A binder for this site on the competence protein ComFB, from Bacillales, faces a mixed chemical problem. The surface is mostly helical, with oily side chains lying among acids, amides and a lysine. Covering oily groups is generally favorable, but polar groups that lose their water need new partners.

Target sequence: MALFNAMETIVVNMFDEFSKSYELKCDCNKCKEDMLALVLNKIPPRYTSSEKGQLFIKGMYINPQLQSDVMRELMEAAIIVEHHQHHPEEV

Starting nanobody (VHH): QVQLVESGGGSVQAGGSLRLSCAASGQSLFTYTVGWFRQAPGKEREGVAALRVYGGATYYADSVKGRFTVSLDNAKNTVYLQMNSLKPEDTALYYCAARRVQGNRVDLGDDADYWGQGTQVTVSA

Residues are numbered sequentially along each chain, not by an antibody scheme. All structures and binding outcomes here come from computation, and none has been measured. Each mutant is made from, and compared with, the current lead, meaning the best design so far.

## Mutant 1

Problem: In the binder's CDR3 loop, the Gly103 backbone hydrogen-bonds to target Thr9, and Asn104 rests against target Phe4. What do G103Y and N104G do together?

Solution: Predicted binding is essentially unchanged, so the starting design remains the current lead. Tyr103 lies across target Phe4, Asn5, Ala6, Glu8 and Thr9 and hydrogen-bonds to the Glu8 backbone. However, Gly104 makes no lasting contact, and binder Arg100 stops packing against target Asn13. The gains and losses may cancel.

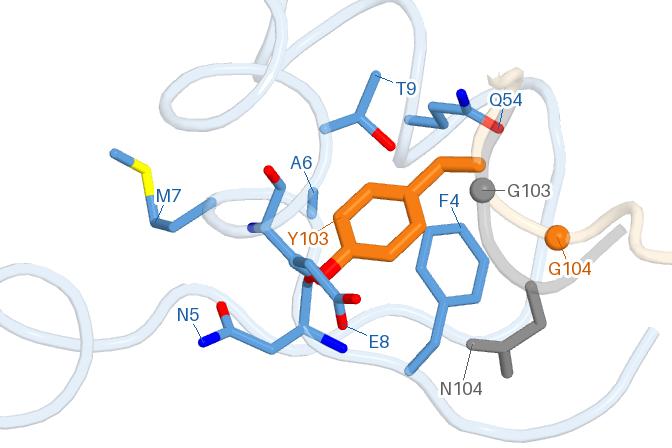
G103Y and N104G near target Phe4, Glu8 and Thr9, with old side chains gray, new ones orange and target residues blue. These views use one predicted model apiece and draw its polar contacts as dashes; the text follows the consensus of the predictions, so the two can differ.

## Mutant 2

Problem: Binder Thr31, in CDR1, touches target Val12 and hydrogen-bonds to target Asp16. What happens when T31S removes its methyl group?

Solution: Computed binding goes up, and this mutant becomes the current lead. Ser31 keeps both interactions. Binder Phe30 trades target Leu36 for Val12, and binder Val101 gains contact with target Thr9, which loses its bond to binder Gly103. The smaller side chain may let its neighbors settle more comfortably.

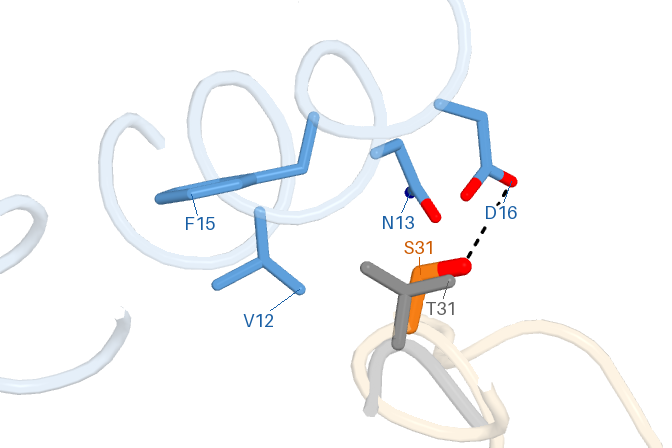
T31S beside target Val12 and Asp16.

## Mutant 3

Problem: Binder Tyr32, in CDR1, only grazes target Asp16. Does removing its hydroxyl with Y32F matter?

Solution: The predicted effect is about neutral, and the substitution is not kept. Phe32 is just as peripheral, which suggests that the hydroxyl contributes little. A hydrogen bond between binder framework residue Asn74 and target Asn29 disappears without evident cost.

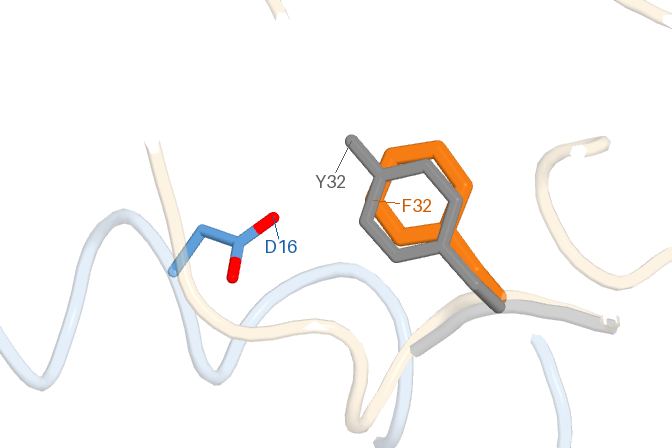
Y32F with target Asp16.

## Mutant 4

Problem: Binder Phe30, in CDR1, nestles among target Val12, Phe15, Asn29, Lys32 and Glu33. How does F30L, which keeps it hydrophobic, fare?

Solution: Predicted binding is greatly reduced, so Phe30 stays. Leu30 reaches only target Phe15 and Lys32, and binder Tyr54 loses target Leu36. The flat ring probably fills a space that the smaller, branched leucine cannot. Even charged residues can line such a space, using their hydrocarbon stems.

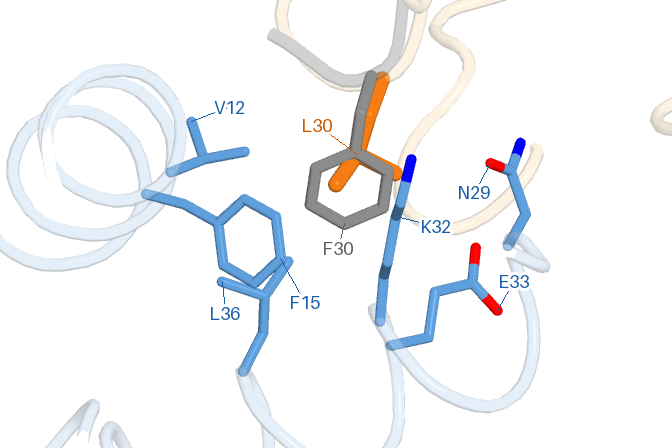
F30L among target Val12, Phe15, Asn29, Lys32 and Glu33.

## Mutant 5

Problem: Binder Tyr54, in CDR2, lies against target Glu8, Val12 and Leu36. What follows from Y54H?

Solution: Computed binding holds roughly level, and the current lead stands. His54 touches target Glu8 and Val12 and hydrogen-bonds to Glu8, but misses Leu36. The polar bond plausibly compensates for the smaller ring.

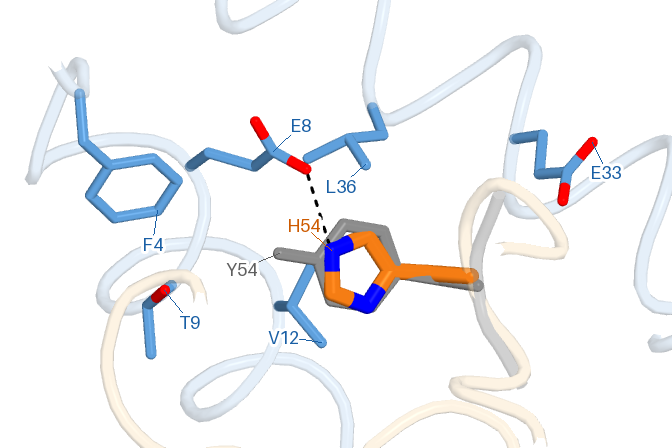
Y54H near target Glu8, Val12 and Leu36.

## Mutant 6

Problem: Binder Phe30 occupies its niche by target Phe15 and Lys32, while Arg100, in CDR3, touches target Asn13 and forms a salt bridge with target Asp16. What comes of F30Y with R100W?

Solution: The pair is predicted to destabilize the complex severely and is dropped. No reliable bound arrangement emerges, so new contacts cannot be read. A hydroxyl crowding the niche, the removal of the arginine's charge, or both could be responsible.

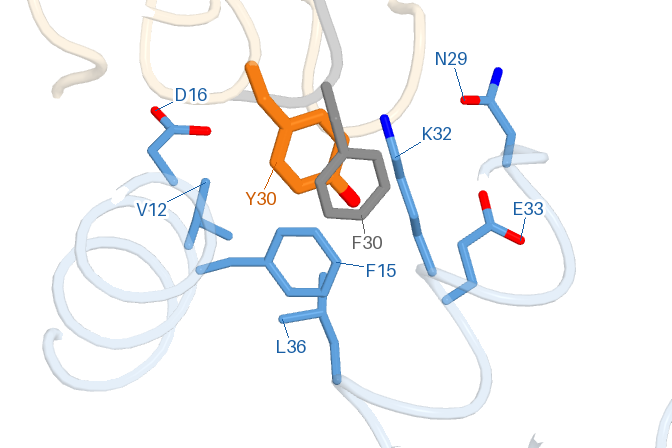
F30Y with target Val12, Phe15, Lys32 and Glu33.

## Mutant 7

Problem: Binder Val101, in CDR3, contacts target Thr9 and makes a backbone hydrogen bond to target Asn13. What if V101S accompanies F30Y, which alters the ring beside target Phe15?

Solution: Computed binding goes down sharply, and neither substitution is kept. Again the binder cannot be placed with confidence. Tyr30 is common to this mutant and the previous one, which casts suspicion on its hydroxyl, though neither tests it alone.

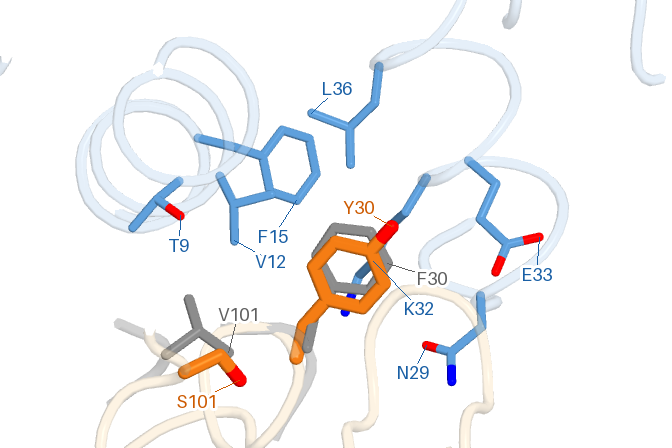
F30Y and V101S with target Thr9, Val12, Phe15 and Lys32.

## Mutant 8

Problem: Y54F removes the hydroxyl from binder Tyr54, which contacts target Glu8, Val12 and Leu36. How does the design respond?

Solution: Predicted binding is reduced, so Tyr54 remains. Phe54 keeps target Val12 and Leu36 but loses Glu8, and among other shifts, binder Ser31 leaves target Val12. Since histidine is tolerated here, a polar group able to engage the acid seems to matter.

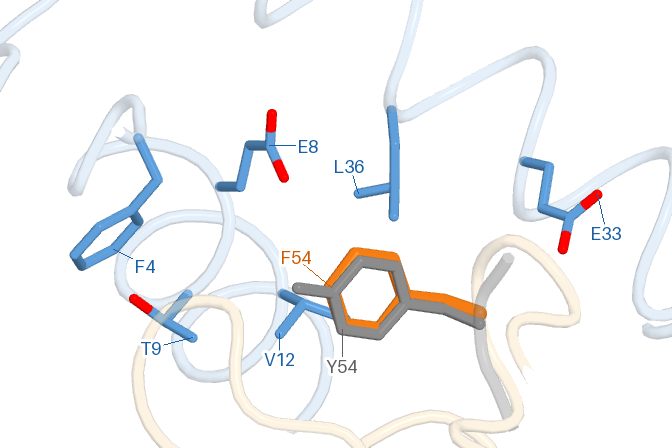
Y54F beside target Glu8, Val12 and Leu36.

## Mutant 9

Problem: Binder Asn104 touches target Phe4 and hydrogen-bonds to the backbone of target Ala2. What does the negative charge of N104D do?

Solution: The mutant is about equal by the score and is not adopted. Asp104 retains the contact with target Phe4 but not the hydrogen bond, which is apparently worth little, perhaps because water can replace it near the chain's end.

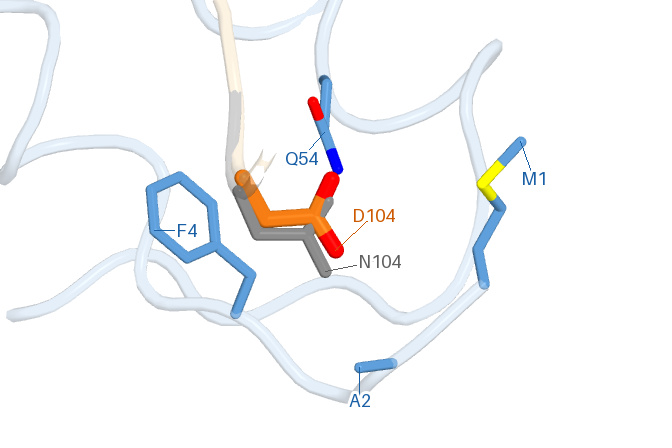
N104D near target Met1, Ala2 and Phe4.

## Mutant 10

Problem: The backbone of binder Gly55, in CDR2, hydrogen-bonds to target Glu33, one of the residues surrounding binder Phe30. What results from F30L plus G55S?

Solution: The predicted effect is strongly negative, and both are discarded. Leu30 touches only target Lys32 and Leu36, Ser55 has no stable partner, and binder Tyr54 trades target Leu36 for Thr9. F30L alone already causes a large drop, so the share of G55S is unknown.

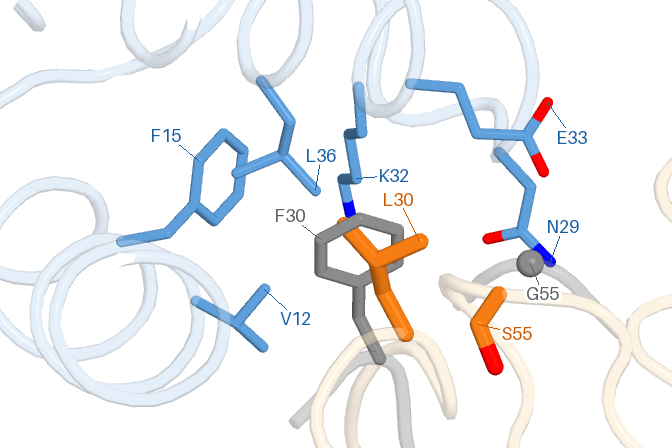
F30L and G55S with target Lys32, Glu33 and Leu36.

## Mutant 11

Problem: Binder Ser28, in CDR1, hydrogen-bonds to target Lys32, and Gln102, in CDR3, brushes target Thr9. What happens when S28R and Q102E make both charged?

Solution: Predicted binding is improved, and both substitutions join T31S in the current lead. Arg28 forms a salt bridge with target Asp27, although it also approaches the positive target Lys32. Binder Asn74 moves its hydrogen bond from target Asn29 to the Asp27 backbone, while Glu102 only skims target Thr9 and Gln54. The salt bridge is a plausible explanation, but neither substitution is tested separately.

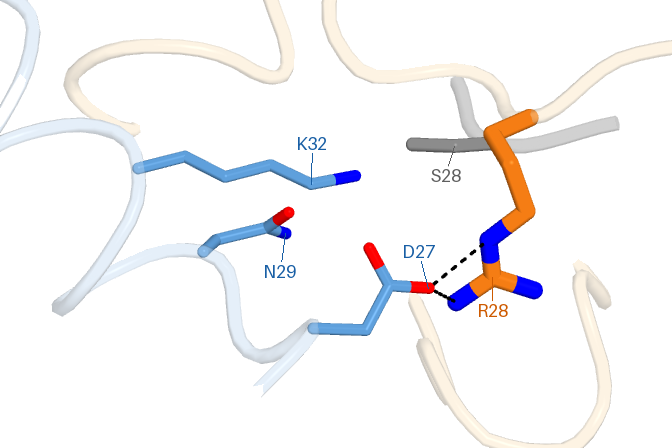
S28R near target Asp27, Asn29 and Lys32.

## Mutant 12

Problem: In the current lead, binder Tyr54 covers target Glu8, Thr9, Val12 and Leu36 and hydrogen-bonds to Glu8. What is the effect of Y54I?

Solution: This mutant is far inferior by the score and is set aside. Ile54 holds only target Val12 and Leu36, and binder Phe30 and Ser31 both lose target Val12. Isoleucine has neither a ring nor a polar group, which may explain why it costs more than phenylalanine.

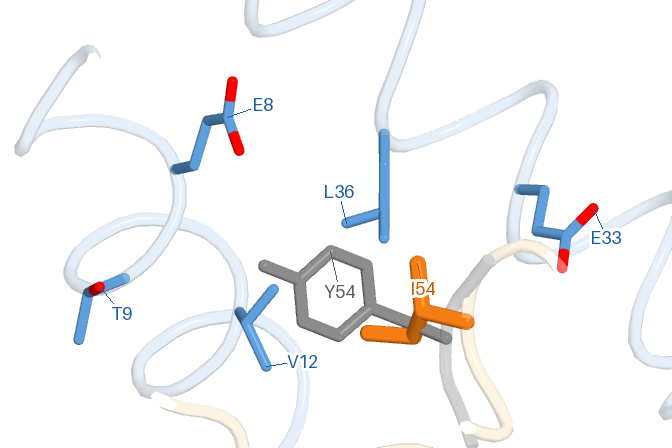
Y54I among target Glu8, Thr9, Val12 and Leu36.

## Mutant 13

Problem: Binder Phe30 still contacts target Val12, Phe15, Asn29, Lys32 and Glu33. How does F30L behave with binder Arg28 now nearby?

Solution: Computed binding goes down steeply, and Phe30 is retained. Leu30 touches target Lys32 alone, and binder Val101 loses target Val12. The added salt bridge apparently cannot make up for a poorly filled niche.

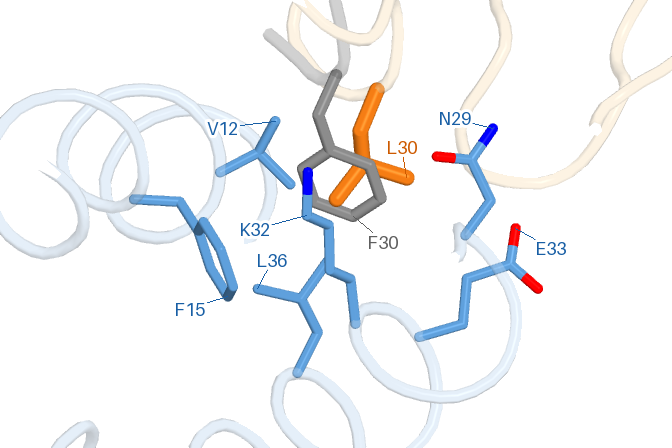
F30L with target Val12, Phe15 and Lys32.

## Mutant 14

Problem: Binder Val101 now sits against target Thr9 and Val12, with a backbone hydrogen bond to target Asn13. What does V101S do by itself?

Solution: It is predicted to destabilize the complex, so Val101 stays. Ser101 scarcely reaches target Thr9 and Asn13, and binder Arg100 no longer packs against Asn13. Valine's methyl groups probably seat this stretch of CDR3 on the helix in a way that small, polar serine cannot.

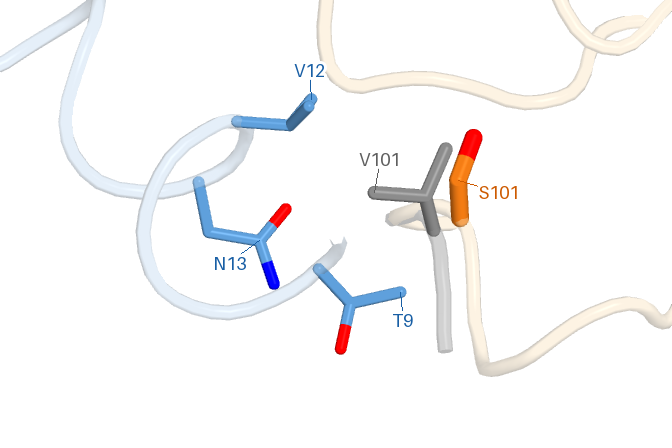
V101S beside target Thr9, Val12 and Asn13.

## Mutant 15

Problem: Binder Gly103 makes only glancing contact with target Phe4, Thr9 and Gln54. What if G103N gives it a side chain?

Solution: Predicted binding is practically unchanged, and the current lead keeps glycine. Asn103 leans on target Phe4, and binder Glu102 gains a backbone hydrogen bond to target Gln54. The contacts do not explain why these additions bring no benefit.

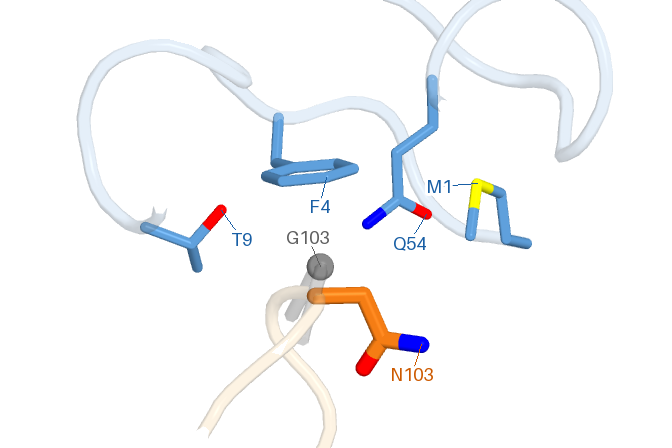
G103N near target Phe4, Thr9 and Gln54.

## Mutant 16

Problem: Binder Phe30 lies in the niche by target Phe15, and binder Asn104 touches target Phe4. How do F30M and N104D fare together?

Solution: Predicted binding is heavily reduced, and the pair is not carried forward. Yet Met30 touches target Val12, Phe15, Lys32, Glu33 and Leu36, with a backbone hydrogen bond to Asn29, and Asp104 touches target Met1 and Phe4. N104D alone is neutral in an earlier design, so methionine is the likelier cause. A flexible chain may reach similar neighbors without fitting as snugly as a rigid ring.

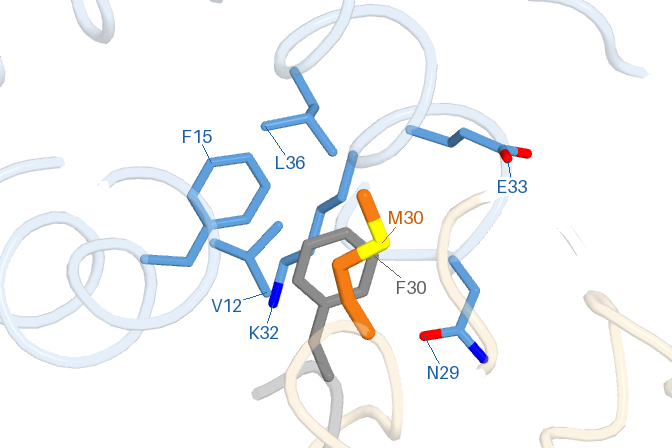
F30M among target Val12, Phe15, Asn29, Lys32, Glu33 and Leu36.

## Mutant 17

Problem: Binder Phe30 and Tyr54 both touch target Val12, and Tyr54 hydrogen-bonds to target Glu8. What follows when F30W and Y54F exchange them for other aromatics?

Solution: The predicted effect is strongly negative, leaving the current lead in place. Trp30 has the same neighbors as Phe30, but Phe54 loses the bond to target Glu8 and the contact with Thr9. Hydrogen bonds from binder Gly55 to target Glu33 and from binder Asn74 to target Asp27 also vanish. Y54F is unfavorable alone, and the bulky tryptophan may add to that by displacing nearby loops.

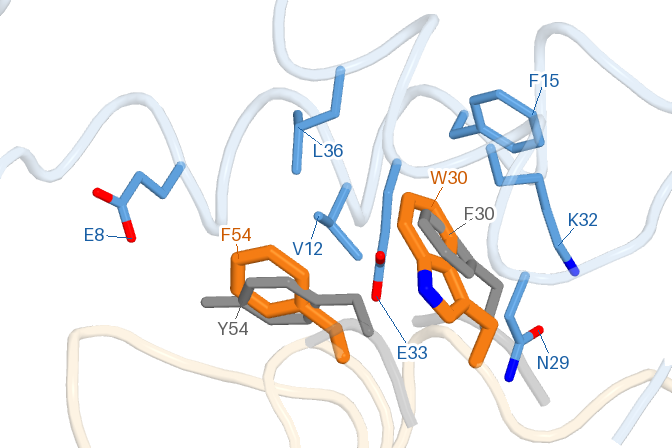
F30W and Y54F with target Glu8, Val12, Phe15 and Glu33.

## What the predictions favor

The best design overall is mutant 11, which carries S28R, T31S and Q102E. It is far superior to the starting nanobody by the score, and its interface is predicted with moderate confidence.

Final sequence: QVQLVESGGGSVQAGGSLRLSCAASGQRLFSYTVGWFRQAPGKEREGVAALRVYGGATYYADSVKGRFTVSLDNAKNTVYLQMNSLKPEDTALYYCAARRVEGNRVDLGDDADYWGQGTQVTVSA

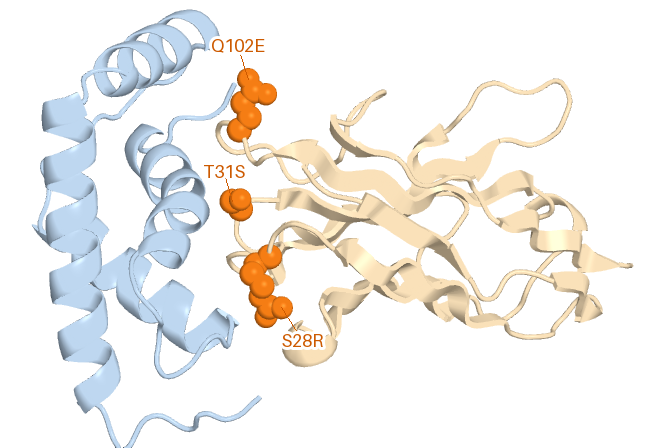
The final complex, with the target pale blue, the binder pale orange and the side chains that differ from the start as orange spheres.

The predictions favor an interface built on two binder rings. Position 30 is best as phenylalanine, set among target Val12, Phe15, Asn29, Lys32 and Glu33. Position 54 suits a ring with a polar group for target Glu8, either tyrosine or histidine. Binder Val101 adds hydrophobic packing against target Thr9 and Val12, and serine is preferred to threonine at position 31, facing target Asp16.

Around this core, binder Arg28 and Arg100 pair with target Asp27 and Asp16, and the binder's Gly55 backbone bonds to target Glu33, although none of these positions is varied alone. The substitutions tried at binder positions 32, 103 and 104 make little difference, even when they add contacts.

The predictions argue against leucine at position 30, purely nonpolar side chains at 54 and serine at 101. Tyrosine, methionine and tryptophan at 30 also look best avoided, though that evidence comes only from paired substitutions.